What makes a nanobody a better binder for a DUF7696 family protein from Burkholderiaceae

The target is a DUF7696 family protein from Burkholderiaceae, possibly one domain of a longer chain.

Target sequence: MLLKNNLDTRIAEVIRSRISEERAYFDTSSPQWREQCEAADAATRTERERGVLLSHITETRGHATAERISRNAEAYRKSAIFFLETVSKRPRGGLLTFSANC

Starting nanobody, numbered straight along the chain: QVQLVESGGGSVQAGGSLRLSCAASGSTSSIYSVGWFRQAPGKEREGVAALTIRRLRTYYADSVKGRFTVSLDNAKNTVYLQMNSLKPEDTALYYCAATQLILFGPPGPGDYSYWGQGTQVTVSA

The two are predicted to dock like this:
Amino acid sequence: MLLKNNLDTRIAEVIRSRISEERAYFDTSSPQWREQCEAADAATRTERERGVLLSHITETRGHATAERISRNAEAYRKSAIFFLETVSKRPRGGLLTFSANC
Amino acid sequence: QVQLVESGGGSVQAGGSLRLSCAASGSTSSIYSVGWFRQAPGKEREGVAALTIRRLRTYYADSVKGRFTVSLDNAKNTVYLQMNSLKPEDTALYYCAATQLILFGPPGPGDYSYWGQGTQVTVSA
């Protein structure tokens, strides 16, 4: 429904904006940063797209890796929802776009 | 894997001070944030203070602002909670916790994956 799609868009905006801010404070060549990016990418996708992505990761990199990414993506989504409901009630500026080098 | 060990708890009279320590070991370079939580008998675990390791951004519960200070000693991989002007309602089991995930807002207990065993703080009237 339209309300669900609007929420998913706002969740994705929060996650992308925060990852972009934190990029300056991480070693972007590290495995830790890459895992954060994978979890954030999964968290910003629709439910259907996330399922397809996780199935692909299961096939290519194994079930344990896919489960870890899935758990972290869910944690990112829950944290973004909490932020939207309690902290970010005032209007905010426009969408920040991820760089290709996430 | 991250292991956390709290210390510094004890008994103190109201108005007194204590400093808690949270020593981290293991994969400490991957930690994003360390937080302090507390749980009194019959109550839910609640956030007390938190610190992001790289940005040193701090968060405090309203009930402890101005009295408690969270800080980091990177050389020792240790986070401190300085507790001043203690009140009987601060009596609780205090935990430190760590997460490797980037946080988007004020941290809560569900945001943390690694937990210490806790240290007791008891404040007498």
């Amino acid at each position: 429904m339209l309300l669900k799609n609007n929420l998913d868009t706002r969740i994705a905006e929060v996650i992308r904006s925060r990852i972009s801010e934190e990029r300056a404070y991480f070693d972007t060549s590290s495995p830790q940063w890459r895992e954060q990016c994978e979890a954030a990418d999964a968290a910003t996708r629709t439910e259907r797209e996330r399922g397809v992505l996780l199935s692909h990761i299961t096939e290519t990199r194994g079930h344990a890796t896919a489960e870890r990414i899935s758990r972290n993506a869910e944690a990112y989504r829950k944290s973004a929802i909490f932020f939207l409901e309690t902290v970010s009630k005032r209007p905010r500026g426009g969408l920040l776009t991820f760089s290709a080098n996430c | 894997q991250v292991q956390l060990v709290e210390s510094g708890g004890g008994s103190v009279q109201a108005g007194g001070s204590l400093r808690l320590s949270c020593a981290a070991s293991g994969s400490t370079s991957s930690i994003y944030s360390v937080g302090w939580f507390r749980q009194a008998p019959g109550k839910e675990r609640e956030g007390v203070a938190a610190l992001t390791i790289r940005r040193l951004r701090t968060y405090y519960a309203d009930s402890v602002k101005g009295r408690f200070t969270v800080s980091l000693d990177n050389a020792k991989n240790t986070v401190y909670l300085q507790m001043n002007s203690l009140k009987p309602e601060d009596t609780a089991l205090y935990y430190c916790a760590a997460t490797q995930l980037i946080l988007f807002g004020p941290p809560g207990p569900g945001d943390y994956s690694y937990w210490g065993q806790g240290t007791q703080v008891t404040v007498s009237a």

The structures here are computer models, and whether an edit strengthens, weakens or preserves binding is likewise a computed judgement, not a measurement.

The first candidate changes one CDR3 residue, I102L. Carrying I102L, the binder is predicted to be unchanged in binding relative to the reference, which at this point is the starting nanobody. Ile102 packs on the target's Arg18, Glu22, Phe26 and Tyr76, and its backbone hydrogen-bonds to Tyr76. Leu102 keeps all of that and adds a touch on Ile19. The two side chains are about equally large and greasy, which probably explains the tie. The reference keeps Ile102.

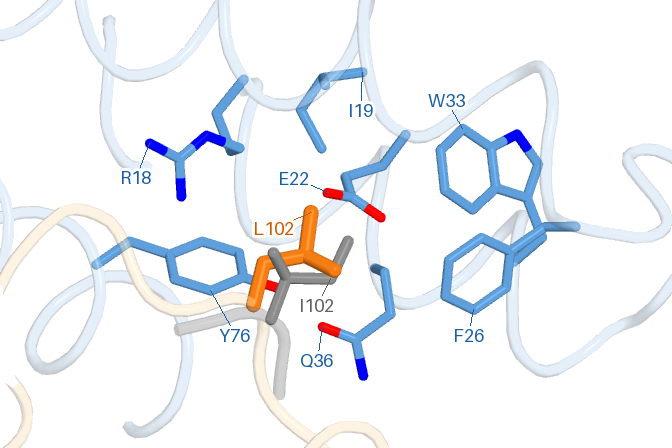
Close-up of I102L, with the old side chain in gray, the new one in orange and the target's Arg18, Ile19, Glu22, Phe26, Trp33, Gln36 and Tyr76 in blue. The close-ups each come from a single predicted structure, whose polar contacts are dashed; the discussion ignores those that don't recur across predictions.

The next candidate is S30R, in CDR1. With S30R introduced, the predicted affinity of the binder for the target rises. Ser30 only packs on the target's Gln32. Arg30 keeps that contact and forms a salt bridge with the target's Glu35, while the binder's Ile102 also picks up packing on Gln36. A positive charge meeting an acidic residue is the likely reason. S30R is carried forward into the reference.

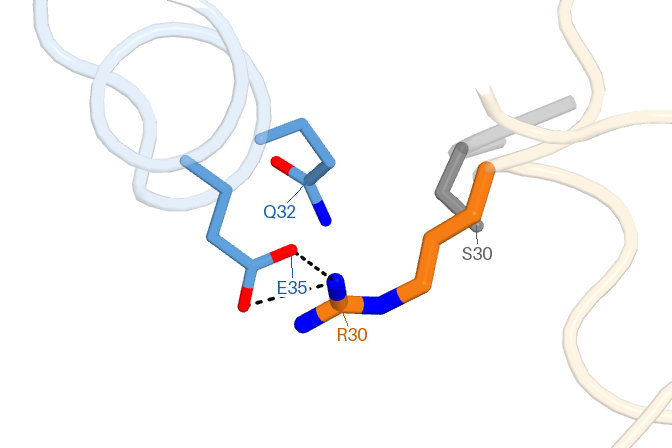
Close-up of S30R, with the target's Gln32 and Glu35.

Now Q100N, in CDR3. On the matter of Q100N, binding is predicted to improve. The residue's own contact doesn't change: both Gln100 and Asn100 hydrogen-bond to the target's Gln36 through the backbone. Elsewhere, the binder's Tyr32 gains packing on Phe26 and Ile102 gains packing on Arg18, while Phe104 loses a backbone hydrogen bond to Ser79. That is a mixed set of small shifts, and it doesn't clearly explain the gain. Asn100 joins Arg30 in the reference.

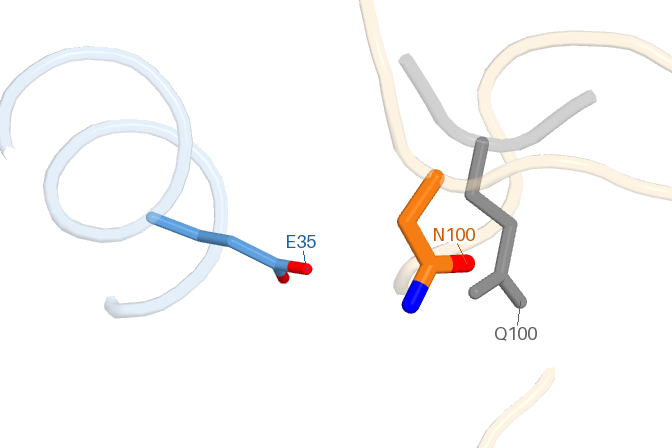
Close-up of Q100N, with the target's Glu35.

The next candidate is P107A, further along CDR3. The P107A change seems to hurt, and the predicted loss is large. Pro107 has no steady contact with the target, and with Ala107 the model no longer settles on a believable binding arrangement. The contacts don't explain this, since there are none at the position to lose. The reference keeps Pro107.

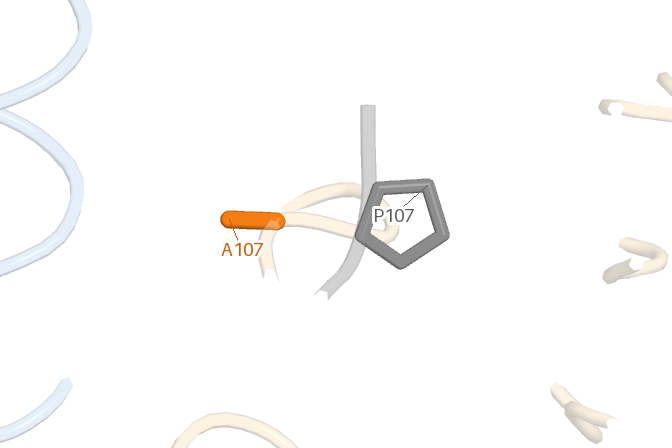
Close-up of P107A, with the variant laid onto the earlier design's pose and no target residue close enough to be drawn.

Back in CDR1, the candidate is Y32R. With Y32R, binding comes out far weaker than for the reference, as predicted. Tyr32 hydrogen-bonds to the target's Arg18 and Glu22 and packs on Glu22 and Phe26. With Arg32 the model finds no dependable pose. Arginine could in principle pair with Glu22, but it has no aromatic ring to set against Phe26 and it brings a second positive charge near Arg18, so the poor result is plausible. Tyr32 stays.

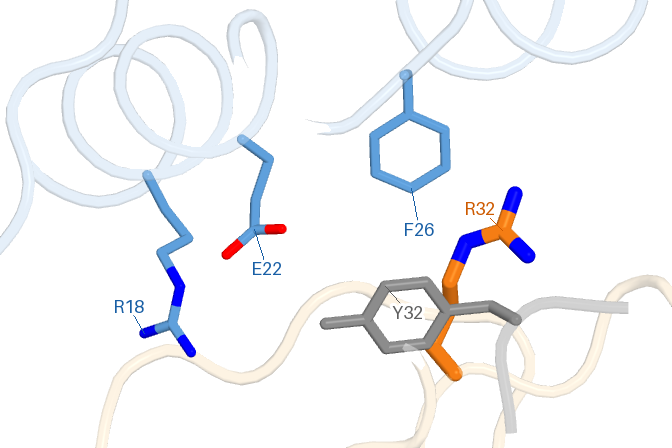
Close-up of Y32R, with the target's Arg18, Glu22 and Phe26.

Same position, different chemistry: Y32M. Carrying Y32M, the binder is predicted to be greatly impaired in binding relative to the reference. Met32 still packs on the target's Phe26, but the hydrogen bonds to Arg18 and Glu22 are gone. The whole pose shifts as well: the binder's Arg30 leaves Gln32 and ends up against the target's Arg68, a like charge, while Leu101 gains packing on Ala75. Methionine is greasy but can't replace tyrosine's polar hydroxyl, which probably contributes. The reference is unchanged.

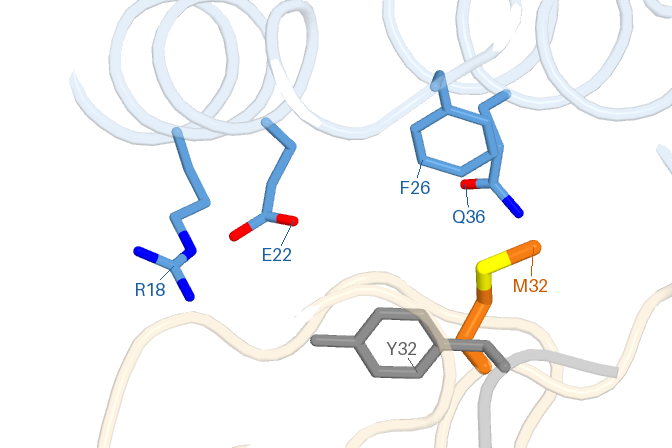
Close-up of Y32M, with the target's Arg18, Glu22, Phe26 and Gln36.

The next candidate makes three edits together: R55G in CDR2, with N100R and F104A in CDR3. With R55G, N100R and F104A introduced, the affinity of the binder for the target is predicted to fall sharply. In the reference, Arg55 has a salt bridge with the target's Glu22 and packs on Tyr25, though it also sits near the like-charged Arg18. Asn100 makes its backbone hydrogen bond to Gln36, and Phe104 packs on Val14, Ile15, Arg18, Tyr76 and Ser79. With all three replaced, no pose can be trusted. Shrinking Phe104 to alanine removes a lot of greasy surface, but nothing here separates the three edits. None is kept.

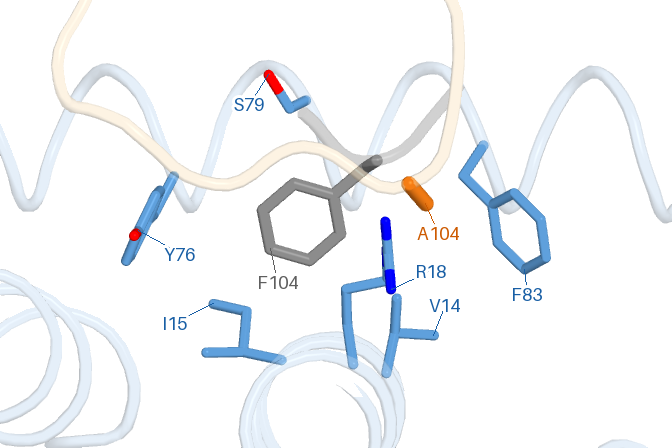
Close-up of F104A, with the variant laid onto the earlier design's pose and the target's Val14, Ile15, Arg18, Tyr76, Ser79 and Phe83.

Another triple follows: S29D in CDR1, with I102N and F104D in CDR3. On the matter of S29D, I102N and F104D, binding is predicted to suffer badly. In the reference, Ser29 hydrogen-bonds to the target's Gln32. Ile102 packs on Arg18, Glu22, Phe26, Gln36 and Tyr76, with backbone hydrogen bonds to Gln36 and Tyr76, and Phe104 has the contacts described above. The triple yields no reliable pose. Two greasy contact residues become polar or charged at once, a likely problem, though the shares can't be divided. The reference stands.

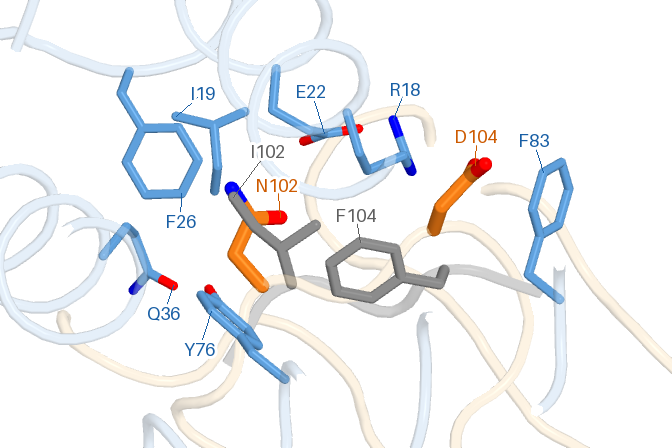
Close-up of I102N and F104D, with the variant laid onto the earlier design's pose and the target's Arg18, Ile19, Glu22, Phe26, Gln36, Tyr76 and Phe83.

Next is L101F, in CDR3. The L101F change seems to hurt, with a large predicted loss. Leu101 packs on the target's Asn72 and Tyr76, and with Phe101 the model can't place the binder with any confidence. Phenylalanine is just as greasy, so lost hydrophobicity isn't the issue. The bulkier ring may simply not fit. Leu101 stays.

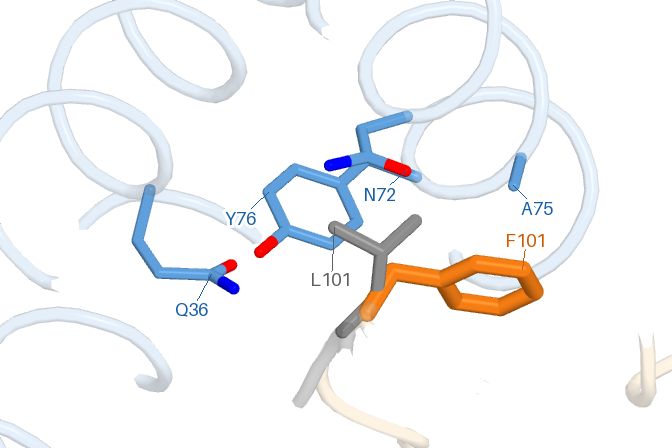
Close-up of L101F, with the target's Gln36, Asn72, Ala75 and Tyr76.

The next candidate combines R30T in CDR1 with I102D and F104T in CDR3. With R30T, I102D and F104T, binding comes out far weaker than for the reference, again as a prediction. The edits put at risk Arg30's packing on the target's Gln32 and its salt bridge with Glu35, as well as the broad greasy contacts of Ile102 and Phe104. No convincing pose remains. Losing a charge pair and two hydrophobic side chains together would plausibly be costly, but the blame can't be assigned to any one edit. The reference doesn't move.

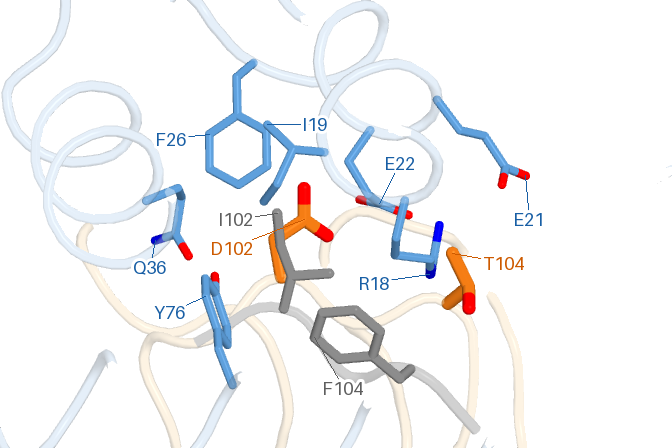
Close-up of I102D and F104T, with the variant laid onto the earlier design's pose and the target's Arg18, Ile19, Glu21, Glu22, Phe26, Gln36 and Tyr76.

R30S comes next, putting the original CDR1 serine back on its own. Carrying R30S, the binder is predicted to be impaired in binding relative to the reference, plainly but not drastically. Ser30 has only a faint contact with the target's Gln32, and the salt bridge to Glu35 disappears. The binder's Asp111 also loses a hydrogen bond to Ser79. Serine is short and uncharged, so it can't answer Glu35 as arginine does. Arg30 stays.

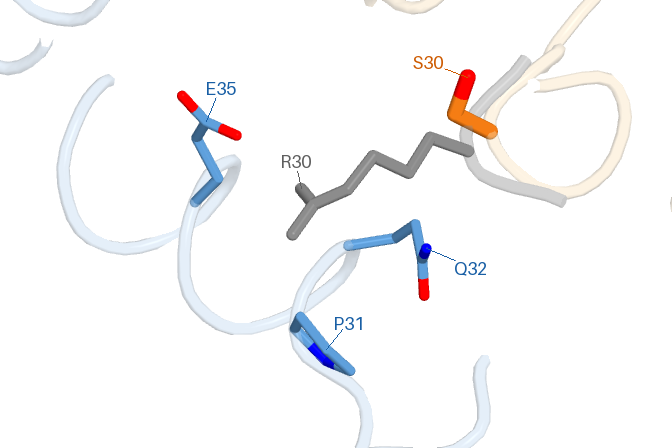
Close-up of R30S, with the target's Pro31, Gln32 and Glu35.

Now F104K, a single edit in CDR3. With F104K introduced, the predicted affinity of the binder for the target falls a long way. Phe104 packs on the target's Val14, Ile15, Arg18, Tyr76 and Ser79, whereas Lys104 leaves the model without a credible pose. A positive charge among greasy residues, and close to Arg18, is a poor match on simple chemistry. Phe104 stays.

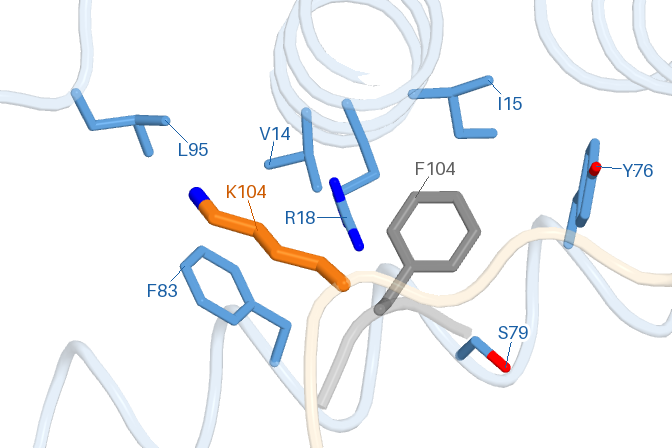
Close-up of F104K, with the variant laid onto the earlier design's pose and the target's Val14, Ile15, Arg18, Tyr76, Ser79, Phe83 and Leu95.

The next candidate keeps an aromatic at the same position: F104W. On the matter of F104W, binding is predicted to suffer heavily. The contacts at stake are the same as for F104K, and Trp104 gives no settled pose either. Tryptophan is both greasy and aromatic, so its extra size is the likelier difficulty. The reference is unchanged.

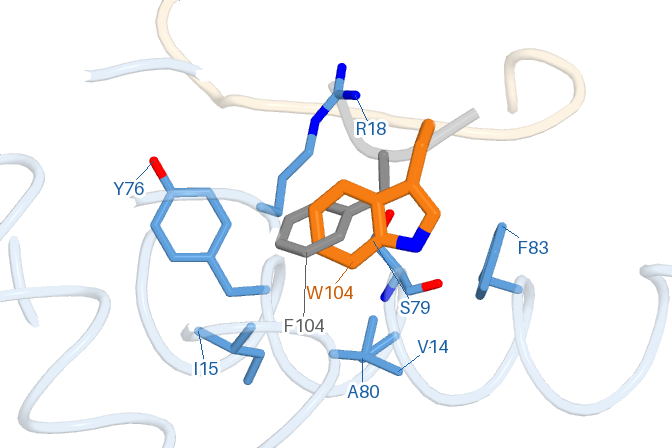
Close-up of F104W, with the target's Val14, Ile15, Arg18, Tyr76, Ser79, Ala80 and Phe83.

In CDR1 once more, the candidate is Y32I. The Y32I change seems to hurt, and by a wide margin in the prediction. Tyr32's hydrogen bonds to the target's Arg18 and Glu22 and its packing on Glu22 and Phe26 have no dependable replacement, because the model with Ile32 reaches no firm pose. Isoleucine has neither the ring nor the hydroxyl, which fits the result. Tyr32 stays.

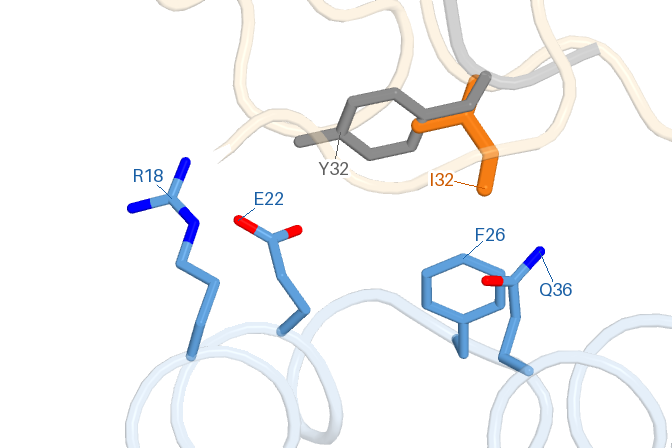
Close-up of Y32I, with the target's Arg18, Glu22, Phe26 and Gln36.

Next is R30Y, also in CDR1. With R30Y, binding comes out far weaker than for the reference in the prediction. Tyr30 packs on the target's Gln32 and hydrogen-bonds to it, but gives up the salt bridge with Glu35. The pose shifts: the binder's Arg54 gains packing on Tyr25 and Asp62 a hydrogen bond to Thr97, while Ile102 loses Gln36 and Asp111 loses its hydrogen bond to Ser79. Tyrosine carries no positive charge for Glu35, probably part of the story. Arg30 stays.

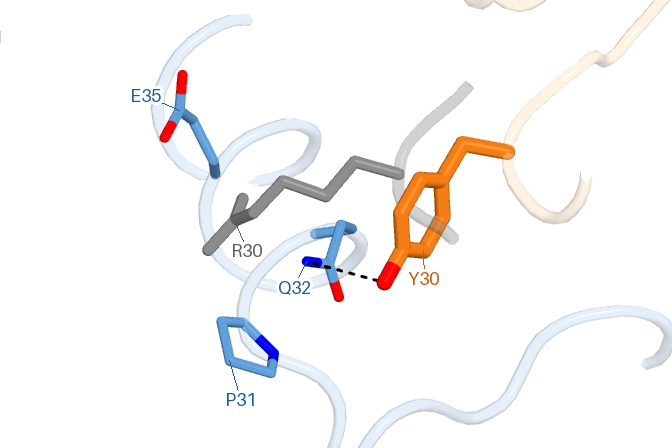
Close-up of R30Y, with the target's Pro31, Gln32 and Glu35.

The next candidate makes three edits: R55G in CDR2, with P107A and G108D in CDR3. Carrying R55G, P107A and G108D, the binder is predicted to be greatly improved in binding relative to the reference. Arg55 gives up its salt bridge with the target's Glu22 and its packing on Tyr25, and Gly55 hydrogen-bonds to Glu22 through its backbone instead. Pro107 and Gly108 had no steady contacts, but Ala107 now packs on Lys78 and Phe82, and Asp108 packs on Lys78 and forms a salt bridge with it.

The pose shifts too. The binder's Thr52 gains a hydrogen bond and packing on Glu22, and Tyr32 swaps its Glu22 contacts for packing on Gln32. Arg30 loses its salt bridge with Glu35. The new opposite-charge pair at Lys78 is a plausible contributor, but the three edits arrive together and none can claim the gain. All three enter the reference.

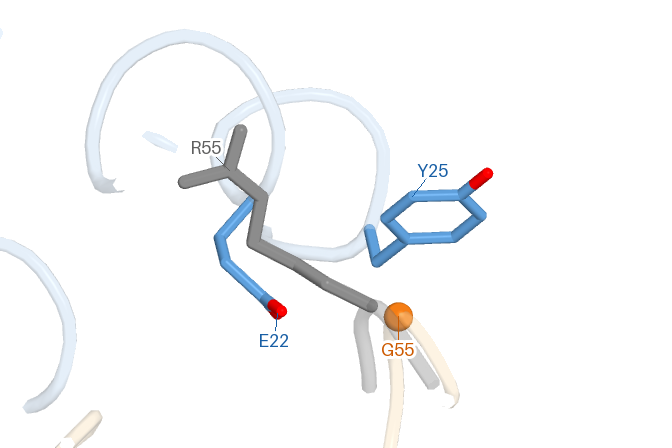
Close-up of R55G, with the old binder laid onto the new pose and the target's Glu22 and Tyr25.

From this reference, the candidate is L103P, in CDR3. With L103P introduced, the predicted affinity of the binder for the target drops steeply. Leu103 packs on the target's Ala75, Tyr76 and Ser79, and Pro103 leaves no pose worth trusting. Proline is smaller and more rigid than leucine, so it may neither fill the space nor let the loop keep its shape. Leu103 stays.

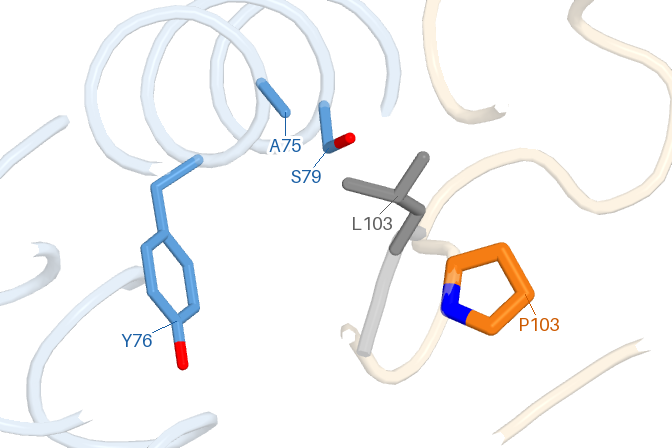
Close-up of L103P, with the target's Ala75, Tyr76 and Ser79.

The next candidate puts three earlier residues back, R30S in CDR1, G55R in CDR2 and A107P in CDR3, while Asp108 remains. On the matter of R30S, G55R and A107P, binding is predicted to suffer, plainly rather than severely. Ser30 still packs on the target's Gln32. Arg55 regains salt bridges with Glu21 and Glu22 and packing on Tyr25, but Pro107 loses Ala107's contacts with Lys78 and Phe82. As the pose shifts, Tyr32 trades Gln32 for Glu22, Ile102 gains packing and a backbone hydrogen bond at Tyr76, and Thr52 loses Glu22. The gains and losses don't add up to a clear cause, and no single edit can be blamed. The reference stays as it is.

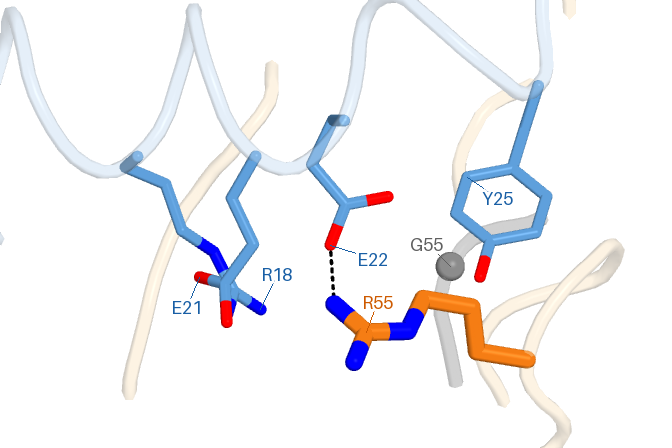
Close-up of G55R, with the target's Arg18, Glu21, Glu22 and Tyr25.

Next comes L101Y, in CDR3. The L101Y change seems to hurt, and the predicted loss is large. Leu101 still packs on the target's Asn72 and Tyr76 in this reference, and Tyr101 leaves the model with no pose it can support. As with L101F, a bulky ring may not fit where leucine does. The reference keeps Leu101.

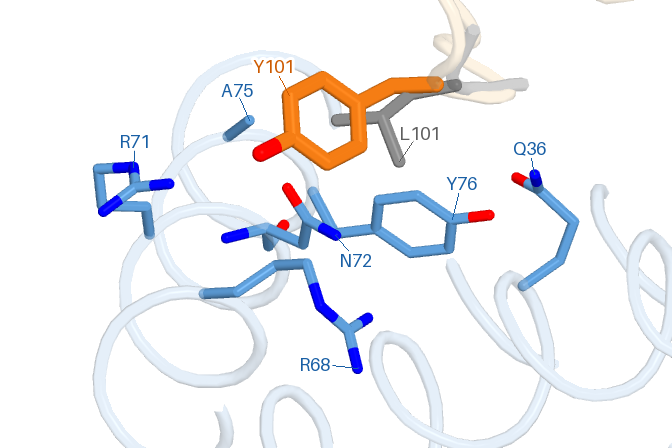
Close-up of L101Y, with the variant laid onto the earlier design's pose and the target's Gln36, Arg68, Arg71, Asn72, Ala75 and Tyr76.

The best design overall is therefore the one carrying S30R, Q100N, R55G, P107A and G108D. It is predicted to bind far better than the starting nanobody, and its modelled interface is a confident one.

Final nanobody: QVQLVESGGGSVQAGGSLRLSCAASGSTSRIYSVGWFRQAPGKEREGVAALTIRGLRTYYADSVKGRFTVSLDNAKNTVYLQMNSLKPEDTALYYCAATNLILFGPADPGDYSYWGQGTQVTVSA

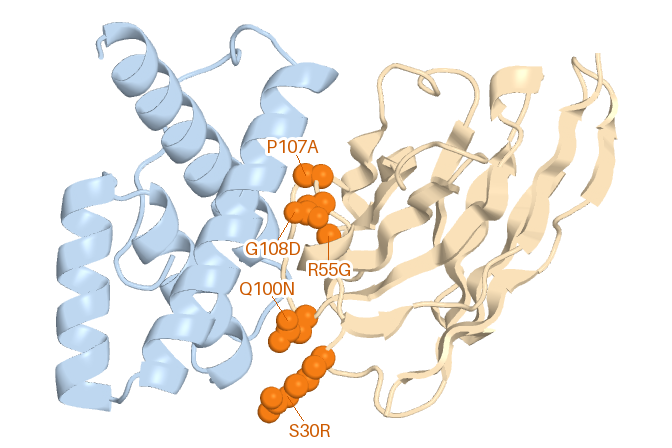
The whole final complex, with the target in pale blue, the binder in pale orange and the side chains that differ from the start as orange spheres.

So what does this target want from a binder? The predictions favor a greasy, closely fitted CDR3. Phe104 sits among the target's Ile15, Arg18, Ile19, Tyr76, Ser79 and Ala80, and neither lysine nor tryptophan works there alone. Alanine, aspartate and threonine appear only in failed combinations, so their own effects are unproven. Leu101 is best left alone, since both aromatic swaps fail. Leu103 shouldn't become proline. At 102, isoleucine and leucine look interchangeable, while asparagine and aspartate are suspect but were never tested alone.

In CDR1, keep Tyr32: arginine, methionine and isoleucine are all predicted to be far worse. Position 30 favors arginine over serine and tyrosine. Its salt bridge to the target's Glu35 is a sensible early explanation, but that bridge is absent from the final model, where Arg30 only packs on Gln32. Asn100 is predicted to be better than Gln100, for reasons the contacts leave open.

The remaining lessons come as a package. Gly55, Ala107 and Asp108 do very well together, with Asp108 offering a negative charge to the target's Lys78. Ala107 without the other two is predicted to be much worse, so copy the set rather than one piece of it. In general, match charge to the target's acidic residues and Lys78, keep extra positive charge away from Arg18, and don't put polar or oversized side chains where CDR3 packs tightly.